Researcher: The target is the carbon monoxide oxidation system transcription regulator CooA-1, from Bacillota: MRLTDTNLLEVLNSEEYSGVLKEFREQRYSKKAILYTPNTERNLVFLVKSGRVRVYLAYEDKEFTLAILEAGDIFCTHTRAFIQAMEDTTILYTDIRNFQNIVVEFPAFSLNMVKVLGDLLKNSLTIINGLVFKDARLRLAEFLVQAAMDTGLKVPQGIKLELGLNTEEIALMLGTTRQTVSVLLNDFKKMGILERVNQRTLLLKDLQKLKEFSSGV

The starting nanobody, numbered sequentially along its chain, is: QVQLVESGGGMVQPGGSLRLSCAASGFTISDSNMHWVRRAPGKGPEWVSTILAYQGYKSYADSVEGRFTISRDNAKNTLYLQMNSLKPEDTALYYCAKSDPGEPAHEYDYWGQGTQVTVSS

The predicted pose of the binder on its target:
């Protein structure tokens, strides 16, 4: 699932911005490699060209996944977050000073950046609201409803959710344990709401019941 | 002047264990991000494991997680890789590498010469 509604790689590949990608450098990372840390002092802006990275917080033995970035997603360094490859990943990056010059040279690009920042803020507030006010069952239900609306495939038996995430990865996104997510998914299965097709794919059999559960209608 | 010297490689049967060492000089190992990278015959470099300056945070490639353990001894200024349950596909030249913690983690600035690990029956 995408962090924002805007795919900046698609925008940057357009004829209008044909020269902008030349200002970026390319770097490859193996699955599980850490790209950037809270100690990364260089202020970089980066785009995912291919693969996926997760943005997460870590303290001692605990981790929390803030976002998973896919091709076209943008983020930056010099934050409190770790950035780690979830699979073999290629990124495009540039320093913040060069990025600022790019935005000045291509003024219409600024509107795309405002939208990206707005989406990032909305996602951050949604995470905070969930952690402060909602239990893990409600957070999982909302996660599944959003996945169904974003990328669900309608099939005769229901809505097929190809999440691309295993139970442990879902748990890290929800700020809970793998065991808790497994129990909750099994509870939803017993309620007739979903079935597991495989480790990364669910069949959602009753979206409306899941929506009512997540929204308290 | 920064130097990294790997040792501890050798031949071992599948299922065996080896412990690699990387003696560091010219810098304090705990002030840097430290890495193990390997190069199998006919293949490009493959990242294996990292221990960060930041809180000693450790990470491992999917292919070695659960079998390999990275560690360091700050008093001896030495990086280690404990390799257990070795498989033939672990056969490679293993390098110790350093990166500046203020830079992206995998922008290595210094490498050792490598130590050969061969896993065969």
């Amino acid at each position: 699932m995408r962090l924002t509604d805007t795919n900046l790689l698609e925008v940057l590949n357009s004829e209008e911005y044909s020269g902008v990608l030349k200002e970026f450098r390319e770097q490859r990372y193996s699955k599980k490699a850490i790209l950037y840390t809270p100690n990364t002092e260089r202020n970089l802006v980066f785009l995912v060209k291919s693969g996926r990275v997760r943005v997460y917080l870590a303290y001692e033995d605990k981790e929390f996944t803030l976002a998973i970035l896919e091709a076209g997603d943008i983020f930056c360094t010099h934050t409190r977050a770790f950035i780690q490859a979830m699979e073999d990943t290629t990124i495009l990056y540039t320093d913040i000073r060069n990025f600022q010059n790019i935005v000045v040279e291509f003024p219409a690009f600024s509107l795309n950046m405002v939208k990206v920042l707005g989406d990032l803020l909305k996602n951050s507030l949604t995470i905070i609201n969930g952690l402060v006010f909602k239990d893990a069952r409600l957070r999982l239900a909302e996660f599944l409803v959003q996945a169904a609306m974003d990328t669900g495939l309608k099939v005769p038996q229901g809505i097929k959710l190809e999440l691309g995430l295993n139970t442990e990865e879902i748990a890290l996104m929800l700020g809970t344990t793998r065991q808790t997510v497994s129990v909750l998914l099994n509870d939803f299965k017993k309620m007739g709401i979903l079935e597991r097709v495989n480790q990364r794919t669910l069949l959602l059999k009753d979206l409306q019941k899941l929506k009512e559960f997540s929204s308290g209608v | 002047q920064v130097q990294l010297v790997e040792s501890g490689g050798g031949m071992v049967q599948p299922g065996g264990s080896l412990r690699l060492s990387c003696a560091a000089s010219g810098f304090t190992i705990s002030d840097s991000n430290m890495h193990w990278v390997r190069r199998a015959p006919g293949k490009g470099p493959e990242w294996v494991s990292t221990i960060l300056a930041y809180q000693g945070y450790k990470s491992y490639a999917d292919s070695v997680e659960g079998r390999f353990t990275i560690s360091r001894d700050n008093a001896k200024n030495t990086l280690y890789l404990q390799m257990n349950s070795l498989k033939p596909e672990d056969t490679a030249l293993y390098y110790c590498a350093k990166s500046d913690p203020g830079e992206p983690a995998h922008e290595y600035d210094y490498w050792g010469q490598g130590t050969q690990v061969t896993v065969s029956s």

Modeller: The structures and binding effects are computed, not measured, and may be mistaken.

Researcher: What do Pro104Leu and His106Trp do in the binder's CDR3?

Modeller: They are predicted to impair binding severely. Proline rests against target Tyr36, and histidine against target Tyr29 and Ala33. The larger side chains may not fit, but the mutant cannot be placed reliably, so neither can be singled out.

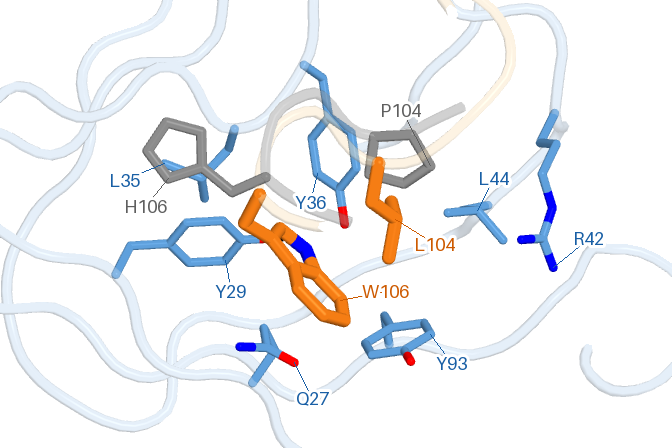
Pro104Leu and His106Trp near target Tyr29 and Tyr36, with old side chains gray, new ones orange and target residues blue. Each close-up shows one of several predicted models, with close polar atoms joined by dashes; some don't hold up in repeat predictions, and the text doesn't count them.

Researcher: What about Tyr57Arg in CDR2 with Gly102Asn in CDR3?

Modeller: The modelled interaction gets much stronger, and both carry forward. Arginine keeps contact with target Ala58 and Phe82, exchanging tyrosine's hydrogen bonds to Tyr56 and Glu63 for one to the Glu60 backbone. Its positive charge may suit this acidic neighbourhood. Asparagine preserves the backbone hydrogen bonds to target Glu41 and Arg42 and adds contact with Glu41.

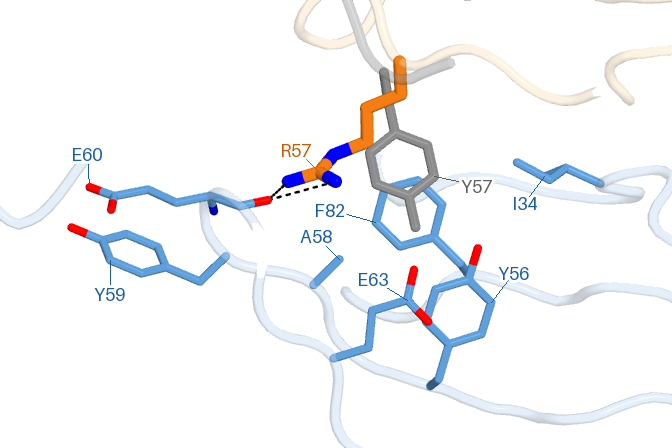
Tyr57Arg beside target Ala58, Glu60, Glu63 and Phe82.

Researcher: And Glu103Gly with Ala105Val, both in CDR3?

Modeller: Predicted binding is improved, making this the best design so far. Glycine gives up a salt bridge to target Arg42. Valine keeps alanine's backbone hydrogen bond to target Leu35 and nestles against Ile34, Leu35 and Tyr36, so added hydrophobic contact may outweigh that loss.

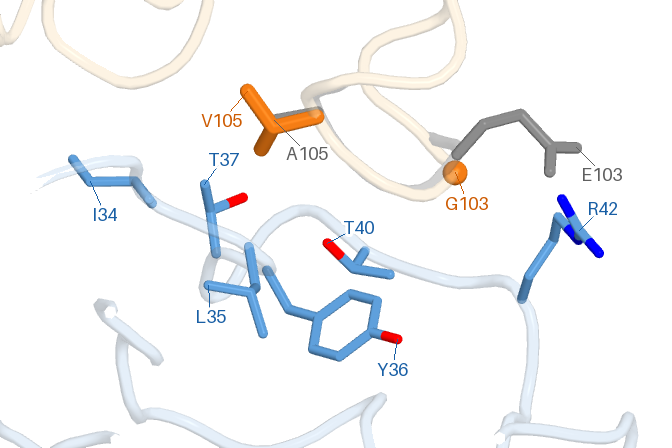
Ala105Val and Glu103Gly with target Ile34, Leu35, Tyr36 and Arg42.

Researcher: How does His106Gln compare with that design?

Modeller: Predicted binding is essentially unchanged, and histidine stays. Glutamine still touches target Tyr29 but loses the Ala33 contact and a hydrogen bond to the Ile34 backbone, suggesting that those contribute little.

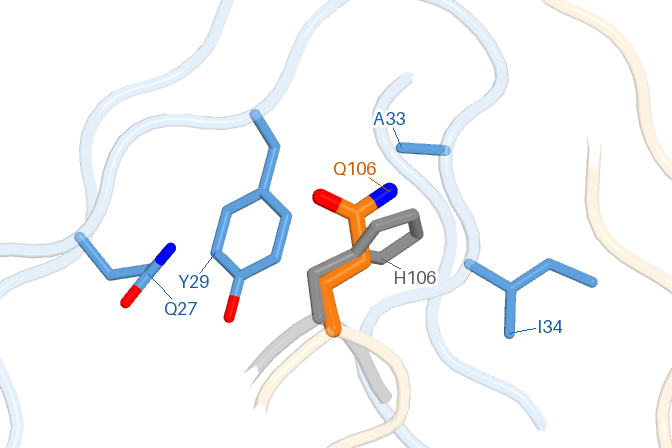
His106Gln near target Tyr29, Ala33 and Ile34.

Researcher: What happens with Leu52Met in CDR2 and Val105Ile?

Modeller: This pair is expected to hurt badly. Leucine lies against target Thr37, and valine against the adjoining Ile34 to Tyr36 stretch. Longer side chains might crowd that loop, but without a dependable bound structure the cause is uncertain.

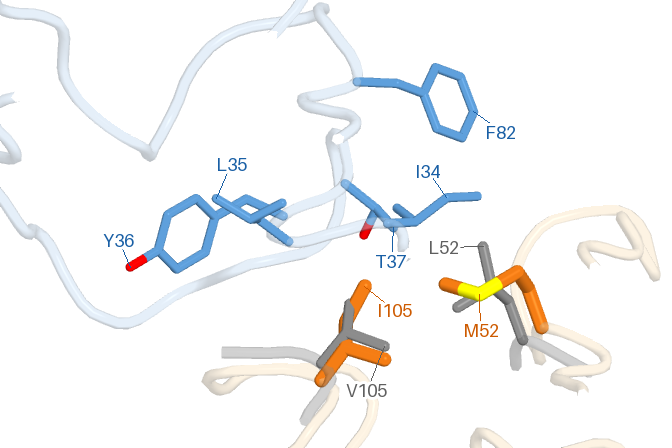
Val105Ile and Leu52Met along target Ile34 to Thr37.

Researcher: How about Arg57Leu with Gly103Arg?

Modeller: Predicted binding is reduced. Leucine retains contact with target Phe82 but loses Ala58 and the hydrogen bond to Glu60. Where glycine made little contact, the new arginine brings positive charge close to target Arg42. Lost bonding and repulsion could both contribute.

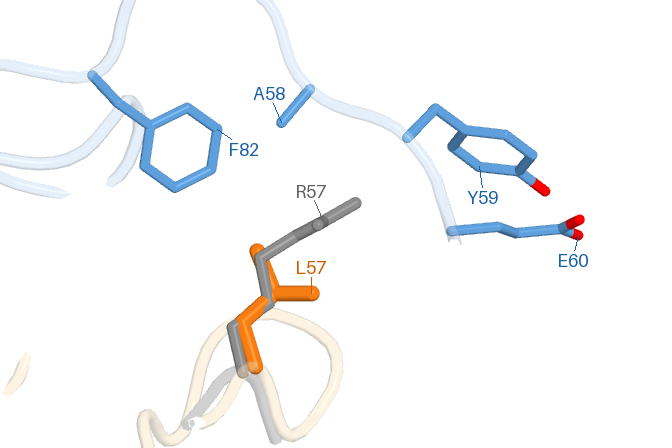
Arg57Leu with target Ala58, Glu60 and Phe82.

Researcher: What do Leu52Thr and Ser59Leu do in CDR2?

Modeller: The modelled interaction gets weaker. Position 52 still meets target Thr37, and position 59 still meets target Ile34. Binder Pro104 loses touch with target Arg42, while binder Gln55 and Arg57 gain interactions, so the contacts offer no clear explanation.

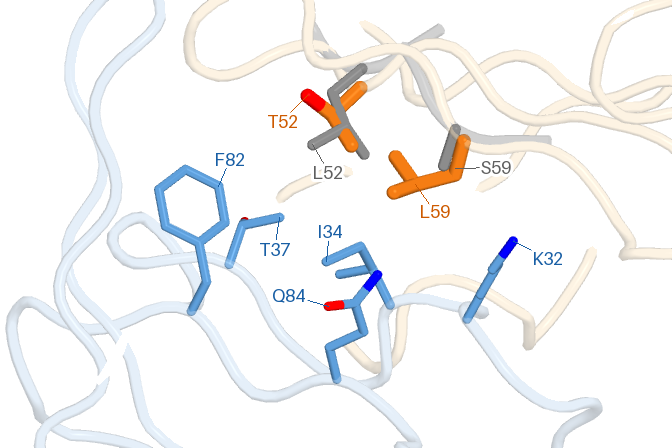
Ser59Leu and Leu52Thr near target Ile34 and Thr37.

Researcher: And Arg57Lys together with Gly103Leu?

Modeller: Predicted binding stays about the same, so neither is kept. Lysine trades the hydrogen bond to target Glu60 for a salt bridge with Glu63, consistent with positive charge suiting this site. Leucine adds contact with target Arg42, but binder Asn102 loses its backbone bond to that residue. Gains and losses may cancel.

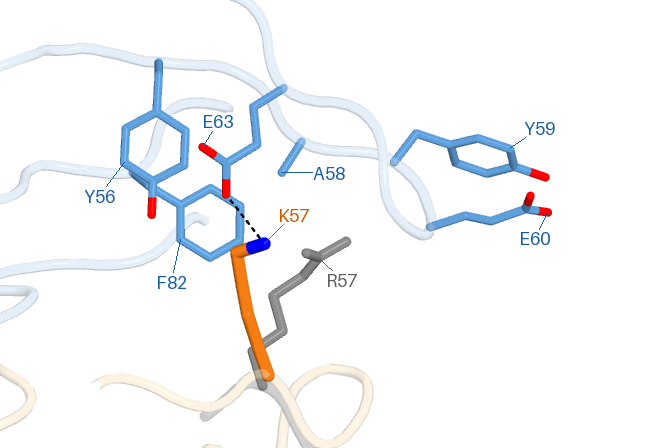
Arg57Lys among target Tyr56, Glu60, Glu63 and Phe82.

Researcher: What does Val105Met do alone?

Modeller: It is predicted to impair binding. Methionine keeps the backbone bond to target Leu35 but loses valine's contact with Tyr36, and neighbouring binder His106 loses its hold on target Ala33 and Ile34. A compact, branched side chain seems to fit better than a long, flexible one.

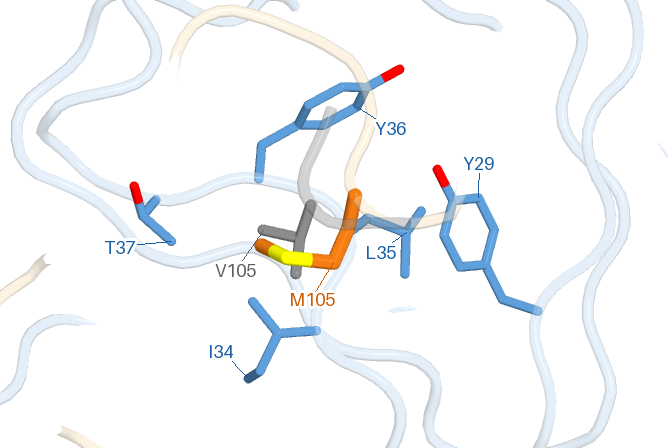
Val105Met beside target Ile34, Leu35 and Tyr36.

Researcher: What about Gly103Glu?

Modeller: This replacement is predicted to improve binding and joins the best design so far. Glycine only grazes target Thr40 and Arg42, whereas the restored glutamate lies against Arg42 and pairs with its positive charge. That suggests Ala105Val supplied the earlier gain, despite the accompanying glycine.

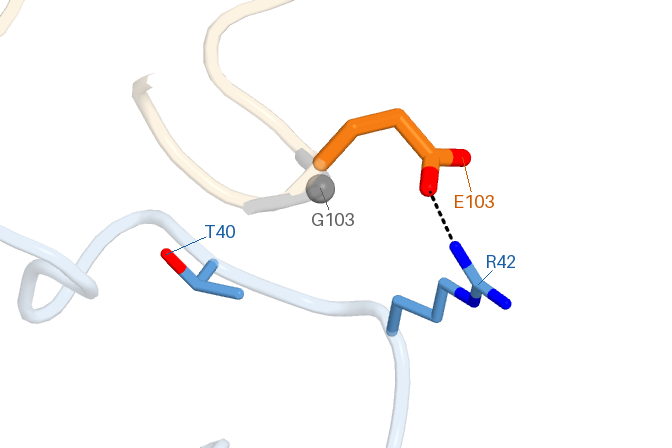
Gly103Glu with target Thr40 and Arg42.

Researcher: From there, how do Ser59Leu and the CDR3 replacement Pro101Thr fare?

Modeller: Predicted binding is sharply reduced. Position 59 still touches target Ile34, and threonine, like proline, only skims the target loop around Thr40. The cost may lie elsewhere: binder Asn102 loses its backbone bond to target Glu41, and framework Asp62 and Glu65 lose packing against target Lys31 and Lys32, respectively.

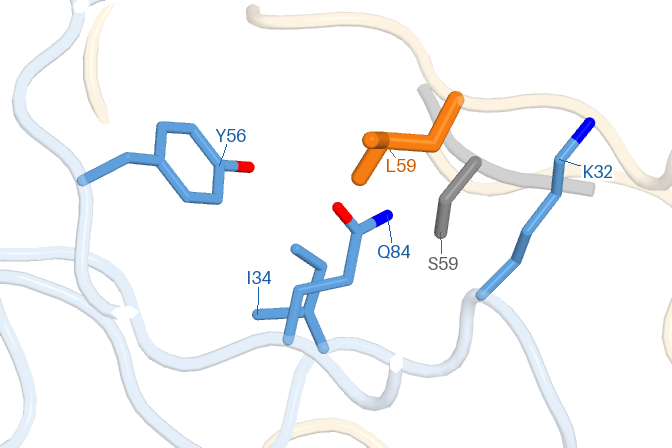
Ser59Leu near target Lys32 and Ile34.

Researcher: What does Pro104Leu do by itself?

Modeller: It is expected to hurt. Leucine reaches target Leu44 but gives up proline's contact with Tyr36. Proline's ring may sit better against that aromatic side chain, and its rigidity may help shape CDR3.

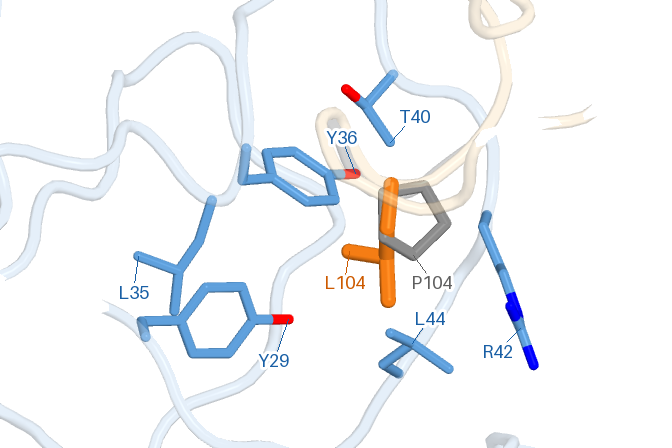
Pro104Leu with target Tyr36 and Leu44.

Researcher: And Tyr54Ser in CDR2 with Val105Asn?

Modeller: The modelled interaction gets far weaker. Tyrosine spans target Pro38, Asn39 and Phe82, while serine finds no lasting contact. Asparagine keeps the backbone bond to target Leu35 and adds a hydrogen bond to the Ile34 backbone, yet loses packing against Leu35 and Tyr36. Both replacements remove nonpolar surface, a plausible cause.

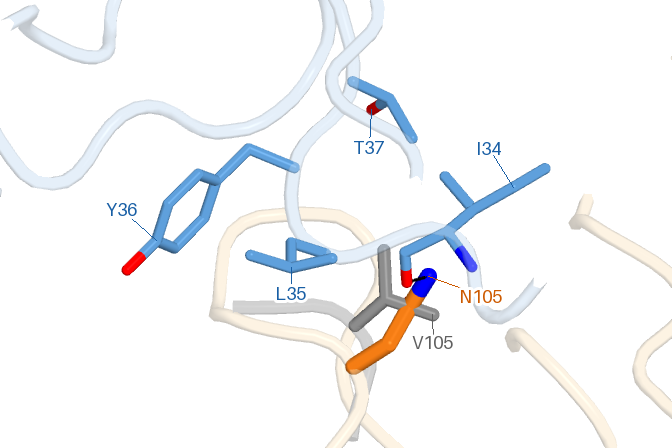
Val105Asn alongside target Ile34, Leu35 and Tyr36.

Researcher: What about Tyr54Asp with Val105Gln?

Modeller: They are predicted to impair binding greatly. Of tyrosine's partners, aspartate only brushes target Asn39. Glutamine holds target Leu35 but loses Ile34 and Tyr36, and binder Asn102 and His106 lose hydrogen bonds to the target backbone. Reduced packing probably matters, though each replacement's share is unknown.

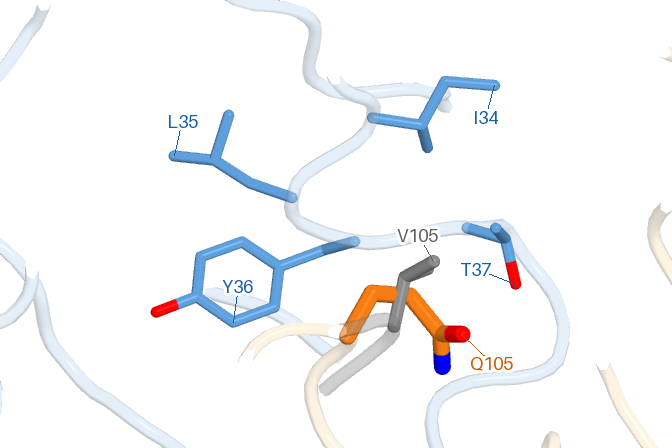
Val105Gln near target Ile34, Leu35 and Tyr36.

Researcher: How does the mutant with Asn102Gly and His106Gln compare?

Modeller: Predicted binding is about unchanged, and neither is adopted. Glycine loses packing against target Glu41 but keeps the backbone bonds to Glu41 and Arg42, while glutamine again retains only target Tyr29. The asparagine side chain therefore seems dispensable, pointing to Tyr57Arg as the main source of their joint gain.

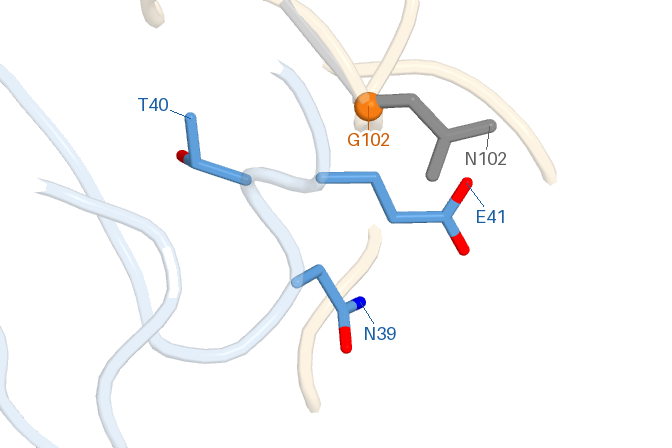
Asn102Gly beside target Asn39, Thr40 and Glu41.

Researcher: What happens with Leu52Phe and His106Tyr?

Modeller: The pair is expected to hurt considerably. Both rings keep the old contacts and add packing against target Ile34, so the contacts do not explain the result. Strain from the extra bulk is one possibility.

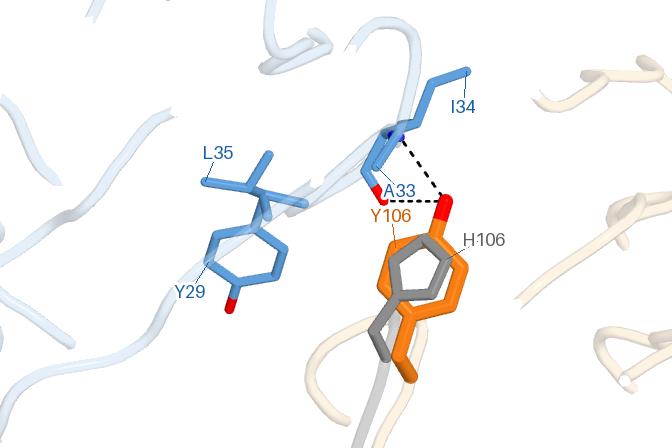
His106Tyr with target Tyr29, Ala33 and Ile34.

Researcher: Which design is best overall?

Modeller: The one carrying Tyr57Arg, Gly102Asn and Ala105Val, with a confidently modelled interface and much stronger predicted binding than the start: QVQLVESGGGMVQPGGSLRLSCAASGFTISDSNMHWVRRAPGKGPEWVSTILAYQGRKSYADSVEGRFTISRDNAKNTLYLQMNSLKPEDTALYYCAKSDPNEPVHEYDYWGQGTQVTVSS

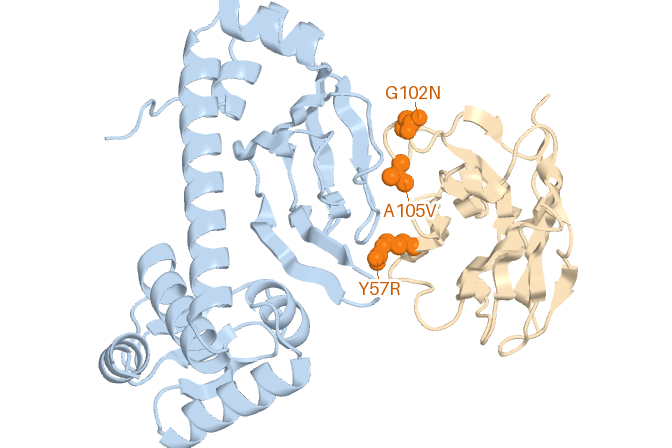
The whole final complex, with the target pale blue, the binder pale orange and side chains that differ from the start as orange spheres.

Researcher: What does this target want from a binder?

Modeller: The predictions favor a CDR3 that bonds backbone to backbone with target Leu35, Glu41 and Arg42. Within it, they favor acidic Glu103 facing target Arg42, Pro104 against target Tyr36, and compact, hydrophobic Val105 along target Ile34 to Tyr36. Position 102 accepts glycine or asparagine, and 106 histidine or glutamine.

In CDR2, they favor a positive side chain at 57, near target Glu60 and Glu63, and keeping Leu52, aromatic Tyr54 and small Ser59, although that evidence comes from paired replacements. Binder Asp62, Glu65 and Glu107 complement the target's basic residues, and framework Trp47 covers target Lys32 and Ala33, but no mutant tests them.

The predictions argue against long or polar side chains at 105 and leucine at 104. More tentatively, they disfavor positive charge at 103, small polar residues at 54 and bulkier rings at 52 or 106.